Designing an antibody Fv against ribosomal protein bL27

The most distinctive residue at this site is an arginine in a loop, which offers a binder a positive charge, a long side chain to lean against and a backbone to hydrogen-bond with. It belongs to the target, bL27, a protein of the bacterial large ribosomal subunit. All the structures and binding changes here are a computational model's predictions, not observations.

Target sequence: MAHKKAGGSGHNGRDSNPKYRGVKVADGQEVLPGGVIIRQCGTHFHPGEGTDIGRDYTIFAITQGVVKFQRVGKTGKRVVVLPKAN

Starting Fv: VH: EVQLVQSGAEVKKPGESLKISCKGSGYSITSLDMGWVRQMPGKGLEWMGDIIPLVSISTYSEKFKVQVTISADKSISTAYLQWSSLKASDTAMYYCARFPNVKSRTPTNNPEYWGQGTLVTVSS VL: DIVMTQTPLSLSVTPGQPASISCRSSQSLVDDDGDTLLHWYLQKPGQSPQLLIYKASKRESGVPDRFSGSGSGTDFTLKISRVEAEDVGVYYCSQTYGTVITFGQGTKVEIK

Predicted starting complex, target first:
């Protein structure tokens, strides 16, 4: 008695839309104006000082400096670009 | 004083190429969206797409994404709208505009501006 | 694409009287931050469009206080408390909630 439900394999390798997701510049790294910092599929991160956001939710640097990720309030996340020390 | 100044009116034939421009002046606008809106004779407004010159990120309406190319030259604060092969149905007024990116958190001046329009006439 | 539907498409108003224009969206325009991404424009005869109201209810700088916007979700209204001659033109609602911007069909306002 073969009792088989199709889908015996679990979930094969899954790529979410990688072109719309991902931090491209890590916390503490330097950027120039025009540097893409985050690609995202919604506003998981918000733009802060030294950054801005496109209509596709991409966050990019508008000034030269060091990237810093911040928590804002209970659930918010923000990315800023701060002036370099020295 | 901030302005968006568009290139002059065009009279073209079907099959010809065309590139029209929109130049920002008054201060740098390379980090702000610059969009294109079509208005066919006697018709309403249709958003075609936009670009952020600083990062060269373009977004297109599905209707227009295979019909036109939107580009920018950030060194001169200029956005472009380009056809490789014009059709008679491309006859329209074309506006450039800086739409409010209301998600933007830039603390300084972010008002909406519209260019004066570029009339494109395509006829045999 | 988010469909924006305006009513009426044409409006003839006696000077000094109020006017009201409706705009309905095919889906909610409220974003994750609670902002309503609905905007109103006026295109006067022979001119480029100009922003009147943003985020449903906020008046753009330089716009007279006789213009007001209201609504949330999917139903929006632009009101002109007393229509003046310079208010003639075509009014459009527009949404920036999606990555694709869309406009309503326009409402032509005339003085009778």
């Amino acid at each position: 008695m073969a009792h088989k439900k199709a889908g015996g394999s679990g979930h094969n390798g899954r790529d979410s839309n990688p072109k719309y997701r991902g931090v491209k510049v890590a916390d503490g790294q330097e950027v120039l104006p025009g540097g893409v910092i985050i690609r995202q599929c919604g506003t998981h991160f918000h733009p802060g000082e030294g950054t801005d956001i496109g209509r596709d939710y991409t966050i990019f640097a508008i000034t030269q400096g060091v990237v810093k990720f911040q928590r804002v309030g209970k659930t918010g996340k923000r990315v800023v670009v701060l002036p370099k020390a020295n | 004083e901030v302005q968006l100044v568009q290139s002059g009116a065009e009279v073209k034939k079907p099959g010809e190429s065309l590139k029209i421009s929109c130049k920002g002046s008054g201060y740098s606008i390379t980090s702000l969206d610059m969009g294109w809106v079509r208005q066919m004779p006697g018709k309403g407004l249709e958003w075609m797409g936009d670009i952020i010159p600083l990062v060269s990120i373009s977004t297109y309406s599905e209707k227009f994404k295979v019909q036109v190319t939107i580009s920018a030259d950030k060194s001169i604060s200029t956005a472009y709208l380009q056809w490789s092969s014009l059709k008679a149905s491309d006859t329209a007024m074309y506006y450039c505009a800086r739409f409010p990116n209301v998600k933007s958190r830039t603390p300084t001046n972010n008002p909406e501006y519209w260019g004066q329009g570029t009339l494109v006439t395509v006829s045999s | 694409d988010i469909v924006m539907t305006q009513t009426p498409l044409s409006l003839s108003v006696t000077p000094g009287q109020p006017a009201s224009i409706s705009c309905r969206s095919s889906q909610s325009l409220v974003d994750d931050d609670g902002d309503t991404l609905l905007h109103w424009y006026l295109q006067k005869p022979g001119q480029s469009p100009q922003l009147l109201i943003y985020k449903a209810s906020k008046r753009e700088s330089g716009v007279p206080d006789r213009f007001s916007g209201s609504g949330s979700g999917t139903d929006f209204t632009l009101k002109i408390s007393r229509v003046e001659a310079e208010d003639v033109g075509v009014y459009y609602c527009s949404q920036t909630y999606g990555t694709v911007i869309t406009f309503g069909q326009g409402t032509k306002v005339e003085i009778k």

Numbering is sequential along each chain. At the start, that arginine, target Arg55, forms a salt bridge with heavy-chain Asp50, rests against light-chain Ile101 and makes backbone hydrogen bonds with light-chain Gly98 and Thr99. Heavy-chain Ile52, Leu54 and Val55, in CDR-H2, gather around target Phe60, while CDR-H3 reaches target Pro47, Asp52, Ile53 and Tyr57. Each candidate is built from and compared with the template, meaning the best design so far.

The first candidate combines heavy-chain Leu54Tyr, Asn101Leu and Lys103Tyr with light-chain Asp33Gln, and the predicted consequence is a large loss of binding. Leu54 lies against target Pro33, Gly34, Phe60 and Ile62, Asn101 hydrogen-bonds to the backbone of target Ile53, Lys103 leans on target Tyr57, and Asp33 grazes target His46. A leucine side chain cannot hydrogen-bond, which may contribute, but there is no reliable structure to check.

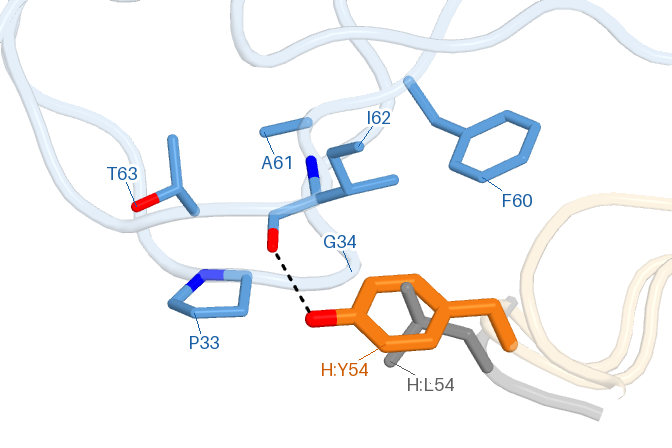
Heavy-chain Leu54Tyr beside target Pro33, Gly34, Phe60 and Ile62, with the old side chain gray, the new one orange and target residues blue. These views use one predicted model apiece and draw its polar contacts as dashes; the description keeps to bonds found in a majority of the models.

Heavy-chain Ile52Val with light-chain Ile101Gln would, on this prediction, make binding weaker. The isoleucines sit against target Phe60 and Arg55, respectively. Valine is a carbon shorter and glutamine is polar, so both could erode nonpolar contact, though the new arrangement is uncertain.

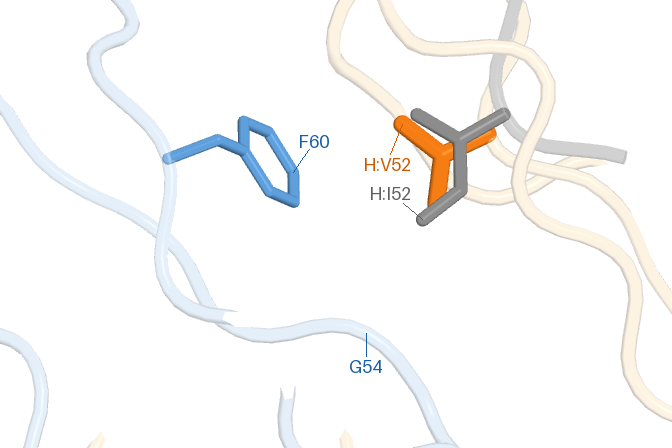
Heavy-chain Ile52Val with target Gly54 and Phe60.

Introduced into the template, heavy-chain Ile52Trp and Thr106Arg produce a loss in computed binding. Tryptophan may be too bulky for Ile52's place against target Phe60. Thr106 only brushes target Asp52 and Ile62, and with no dependable pose, I cannot tell whether arginine reaches that aspartate.

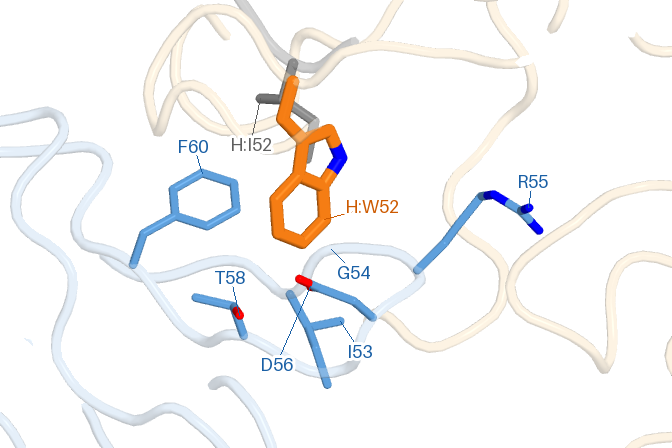
Heavy-chain Ile52Trp laid onto the template's pose, near target Gly54, Arg55, Thr58 and Phe60.

Heavy-chain Lys103Val and Thr106Asp, applied together, yield what is predicted to be a looser binder. Valine lacks the long stem that Lys103 lays against target Tyr57, and the new aspartate could be repelled by target Asp52. Both are inferences from the template, since this candidate cannot be placed with confidence.

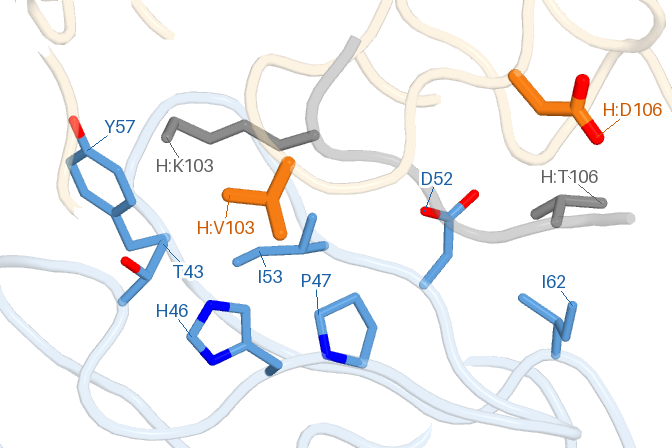
Heavy-chain Lys103Val and Thr106Asp with target Asp52, Tyr57 and Ile62.

If the binder takes heavy-chain Asp50Trp and Val55Phe, its complex is expected to form far less readily. Tryptophan removes the charge that pairs with target Arg55, while phenylalanine puts a ring where a small side chain meets target Gly34 and Phe60. Either could hurt, and no trustworthy structure emerges.

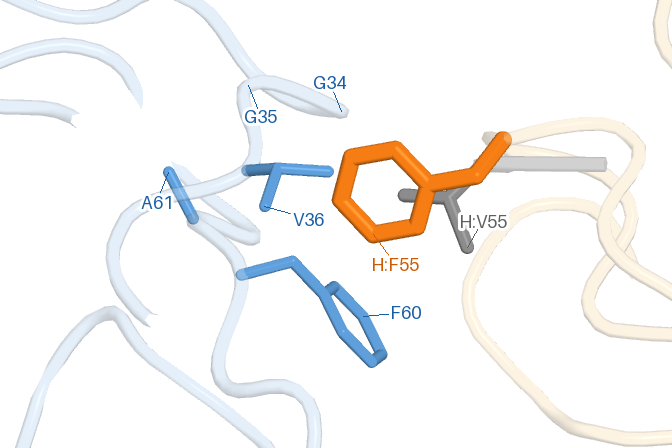
Heavy-chain Val55Phe laid onto the template's pose, near target Gly34, Val36 and Phe60.

Carrying heavy-chain Val55Met and Ser104Tyr, the binder forms a modelled interaction far weaker than the template's. Ser104 hydrogen-bonds to target Asp52, and tyrosine would hold its hydroxyl much farther out. Methionine may also crowd target Gly34 and Phe60, but the new contacts remain unresolved.

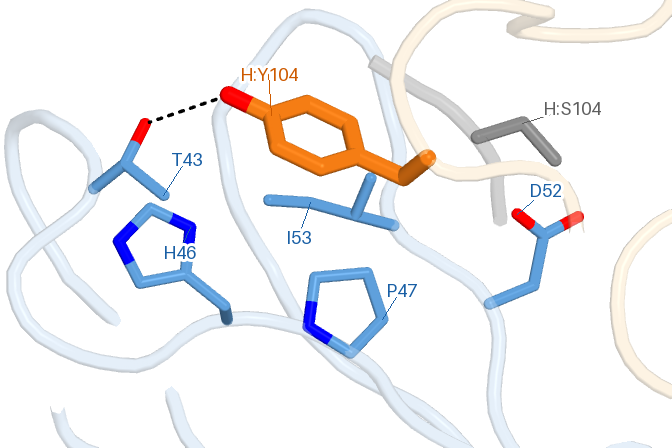
Heavy-chain Ser104Tyr with target Pro47, Asp52 and Ile53.

For heavy-chain Ile52Phe with light-chain Asp32Tyr, the predicted consequence is a large loss. An aromatic partner for target Phe60 sounds attractive, but a flat ring may not fit where isoleucine does. Asp32, in CDR-L1, only skims target Thr43, and without a credible pose the tyrosine's part is unknown.

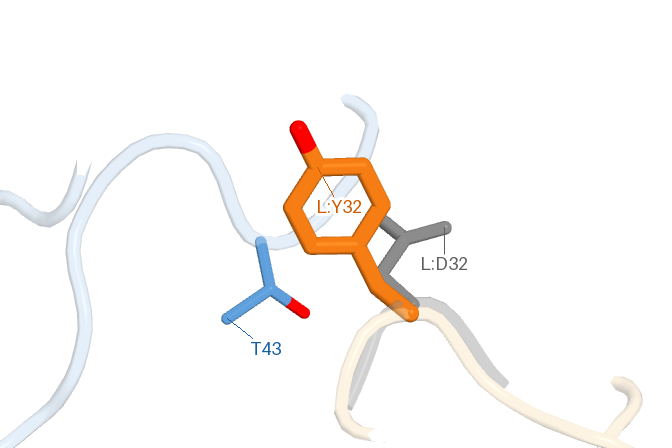
Light-chain Asp32Tyr laid onto the template's pose, beside target Thr43.

According to the prediction, heavy-chain Asp50Tyr and Ile52Leu would make binding weaker. Tyrosine cannot keep the salt bridge to target Arg55, and leucine branches differently against target Phe60. The geometry is again unsettled. Every replacement of Ile52 so far belongs to a losing candidate, which hints that its shape matters, although none comes alone.

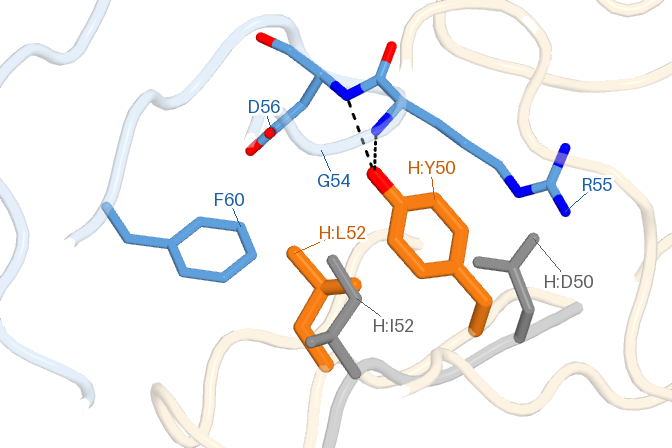
Heavy-chain Asp50Tyr and Ile52Leu with target Arg55 and Phe60.

Put into the template, heavy-chain Asp33Glu, Asn101Lys and Arg105Gly plus light-chain Val100Gln produce a predicted gain in binding. Heavy-chain Asp33, in CDR-H1, hardly reaches target Arg55. Glutamate, one carbon longer, lies against it, forms a salt bridge and hydrogen-bonds to its backbone. Lys101 keeps the bond to the backbone of target Ile53 and adds a salt bridge to target Asp52.

In exchange, Gly105 gives up most of the contact with target Pro47, and Gln100 loses a faint touch on target Arg55. Heavy-chain Lys103 also loses its packing against target Tyr57, and heavy-chain Ser104 its bond to target Asp52. The new contacts plausibly outweigh these losses, though no swap is isolated. All four go forward in the new template.

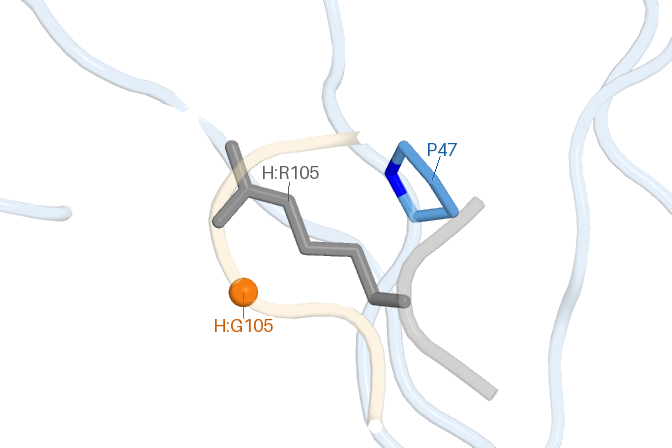
Heavy-chain Arg105Gly beside target Pro47, with the old binder laid onto the new pose.

Heavy-chain Asn109Gln and light-chain Thr99Val yield a binder computed to be about equivalent to the template. Neither amide at heavy-chain 109 holds a steady target contact. In this template Thr99 only grazes target Arg55 and Tyr57, whereas valine makes a backbone hydrogen bond to that arginine. The bond brings no evident benefit, and the template stays.

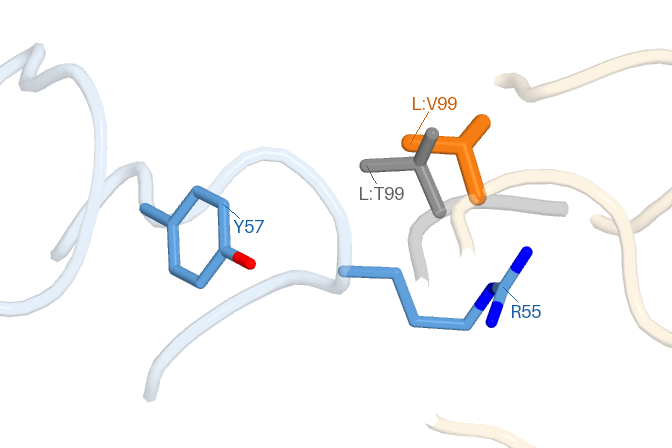
Light-chain Thr99Val with target Arg55 and Tyr57.

With heavy-chain Ile57Tyr and Ser104Trp, the complex is predicted to form far less readily. Ile57 rests on target Thr58, and Ser104 now just brushes target Pro47. Large rings may not fit these spots, but the model offers no convincing placement to confirm that.

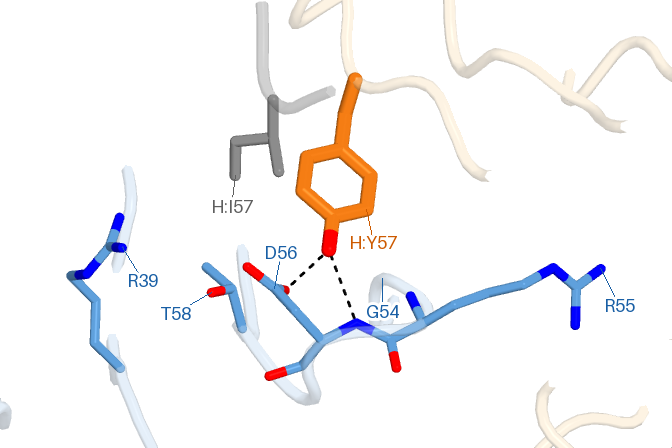
Heavy-chain Ile57Tyr with target Arg39, Asp56 and Thr58.

Carrying heavy-chain Ser31Thr and Thr59Asn, the binder has a stronger predicted interaction than the template. Residue 31 lies against target Ile62 before and after, and residue 59 stays at the fringe of target Arg55 and Asp56. Threonine's extra methyl may suit the nonpolar isoleucine, but the contacts do not really explain the gain. Both swaps are kept.

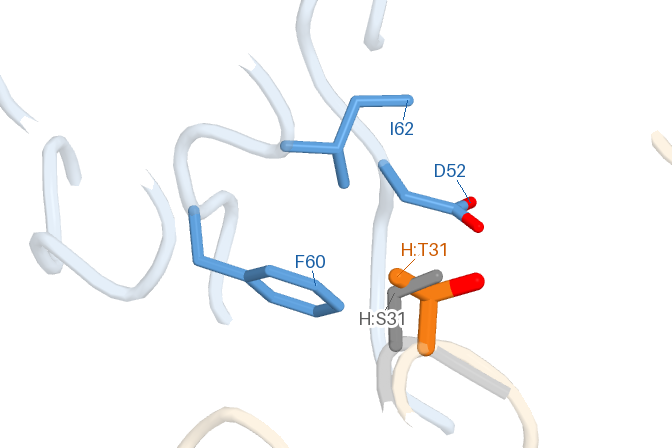
Heavy-chain Ser31Thr with target Asp52, Phe60 and Ile62.

Next come heavy-chain Val55Thr and light-chain Thr99Val, and their computed consequence is a gain. Threonine, close to valine in shape, still sits against target Gly34 and Phe60. Light-chain 99 here makes its backbone bond to target Arg55 with either side chain. Thr99Val earlier belongs to a neutral pair, which points tentatively to Val55Thr, but the template differs and the contacts show no cause. Both enter the template.

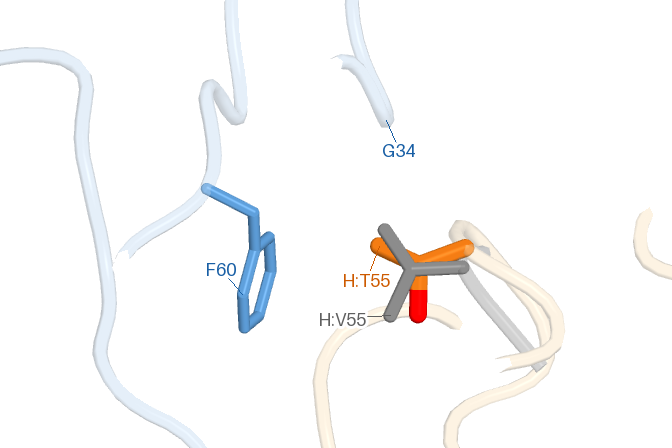
Heavy-chain Val55Thr with target Gly34 and Phe60.

On this prediction, heavy-chain Glu33Asp and Leu54Phe would make binding far weaker. The shorter aspartate still touches target Arg55 but loses the hydrogen bond to its backbone, while phenylalanine keeps leucine's neighbours. New contacts appear elsewhere without rescuing the candidate: heavy-chain Val102 and light-chain Tyr97 engage target Tyr57, and light-chain Asp33 bonds to target His46. The result fits a need for glutamate's reach, although the ring may also be responsible.

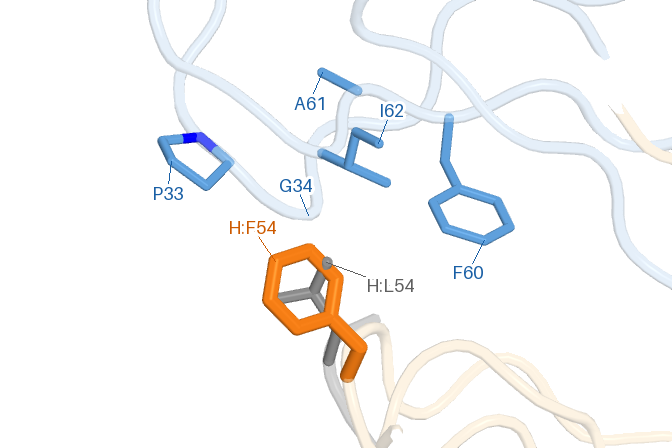
Heavy-chain Leu54Phe with target Pro33, Gly34, Phe60 and Ile62.

Introduced together, heavy-chain Asp50Ser, Lys103Arg, Ser104Asp and Thr106Leu produce a large loss in modelled binding. Serine forfeits the salt bridge to target Arg55, and Asp104 puts a negative charge near target Asp52. Heavy-chain Glu33 and Lys101 also lose their bonds to the target backbone. Arg103 gains a hydrogen bond to target Thr43 and lies against it and Ile53, while position 106 stays out of contact. Poorer charge matching is a likely explanation.

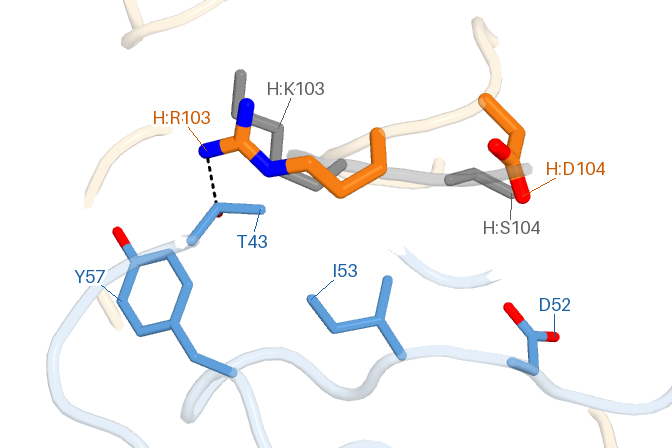
Heavy-chain Lys103Arg and Ser104Asp with target Thr43, Asp52, Ile53 and Tyr57.

Heavy-chain Thr55Asn and Thr106Asn, applied to the template, yield a binder predicted to be about as tight. Asn55 stays against target Gly34 and bonds to its backbone but no longer leans on target Phe60, possibly an even trade. Asn106 picks up only glancing contact with target Thr51 and Ile62. Neither swap is kept.

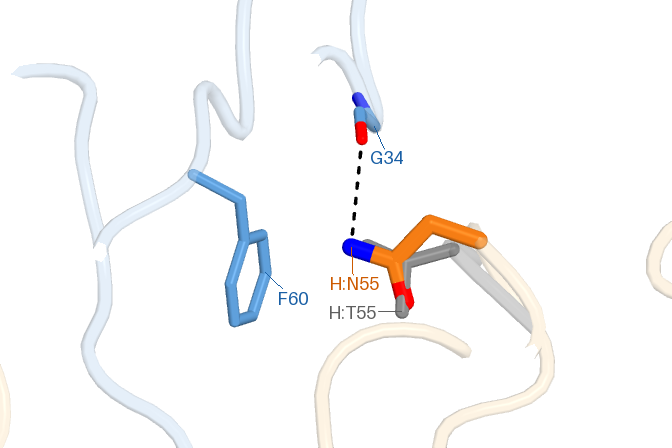
Heavy-chain Thr55Asn with target Gly34 and Phe60.

If the binder undergoes heavy-chain Asn59Thr and Lys103Arg, its complex is expected to form less readily. Thr59 loses a faint contact with target Asp56. Where Lys103 only skims target Thr43, Ile53 and Tyr57, arginine presses against target Arg55 and Tyr57 and hydrogen-bonds to both. Those richer contacts do not explain a loss, but the binder also shifts on the target, perhaps at a cost to the overall fit.

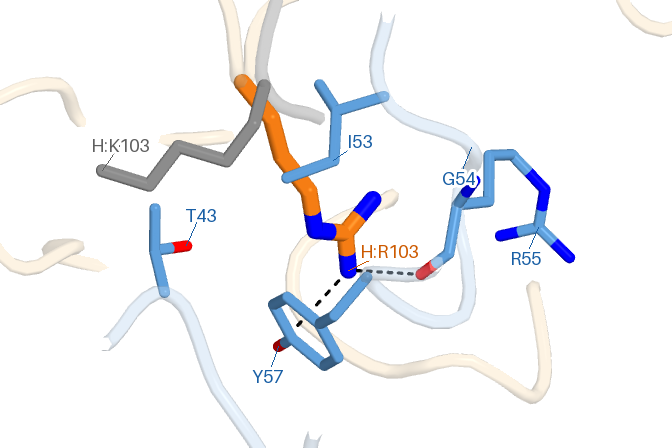
Heavy-chain Lys103Arg with target Thr43, Ile53, Arg55 and Tyr57.

The best design overall carries heavy-chain Ser31Thr, Asp33Glu, Val55Thr, Thr59Asn, Asn101Lys and Arg105Gly with light-chain Thr99Val and Val100Gln. It is predicted to bind far better than the start, and its interface is modelled with confidence.

Final Fv: VH: EVQLVQSGAEVKKPGESLKISCKGSGYSITTLEMGWVRQMPGKGLEWMGDIIPLTSISNYSEKFKVQVTISADKSISTAYLQWSSLKASDTAMYYCARFPKVKSGTPTNNPEYWGQGTLVTVSS VL: DIVMTQTPLSLSVTPGQPASISCRSSQSLVDDDGDTLLHWYLQKPGQSPQLLIYKASKRESGVPDRFSGSGSGTDFTLKISRVEAEDVGVYYCSQTYGVQITFGQGTKVEIK

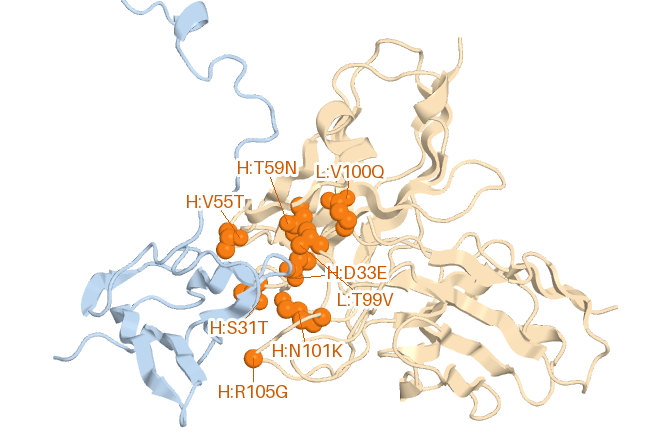
The whole final complex, with the target pale blue, the binder pale orange and side chains that differ from the start as orange spheres.

What the predictions favor is, first, a binder that surrounds target Arg55. That means aspartate at heavy-chain 50 for the salt bridge, glutamate at heavy-chain 33 to reach the arginine's backbone, nonpolar isoleucine at light-chain 101, and backbone hydrogen bonds from light-chain 98 and 99. Nearby, heavy-chain 101 suits a hydrogen-bond donor such as lysine for the backbone of target Ile53. The salt bridges first made by heavy-chain Glu33 and Lys101 are absent from the final model, so their bonds to the target backbone look like the more durable feature.

Around target Gly34, Thr58, Phe60 and Ile62, the predictions favor compact, branched side chains: heavy-chain Thr31, Ile52, Leu54, Thr55 and Ile57, with asparagine apparently tolerated at 55. They argue against removing heavy-chain Asp50, placing acids near target Asp52, and adding aromatic rings to CDR-H2 or CDR-H3. Since every candidate combines swaps, treat these as patterns across candidates, with the cost of any single swap still unknown.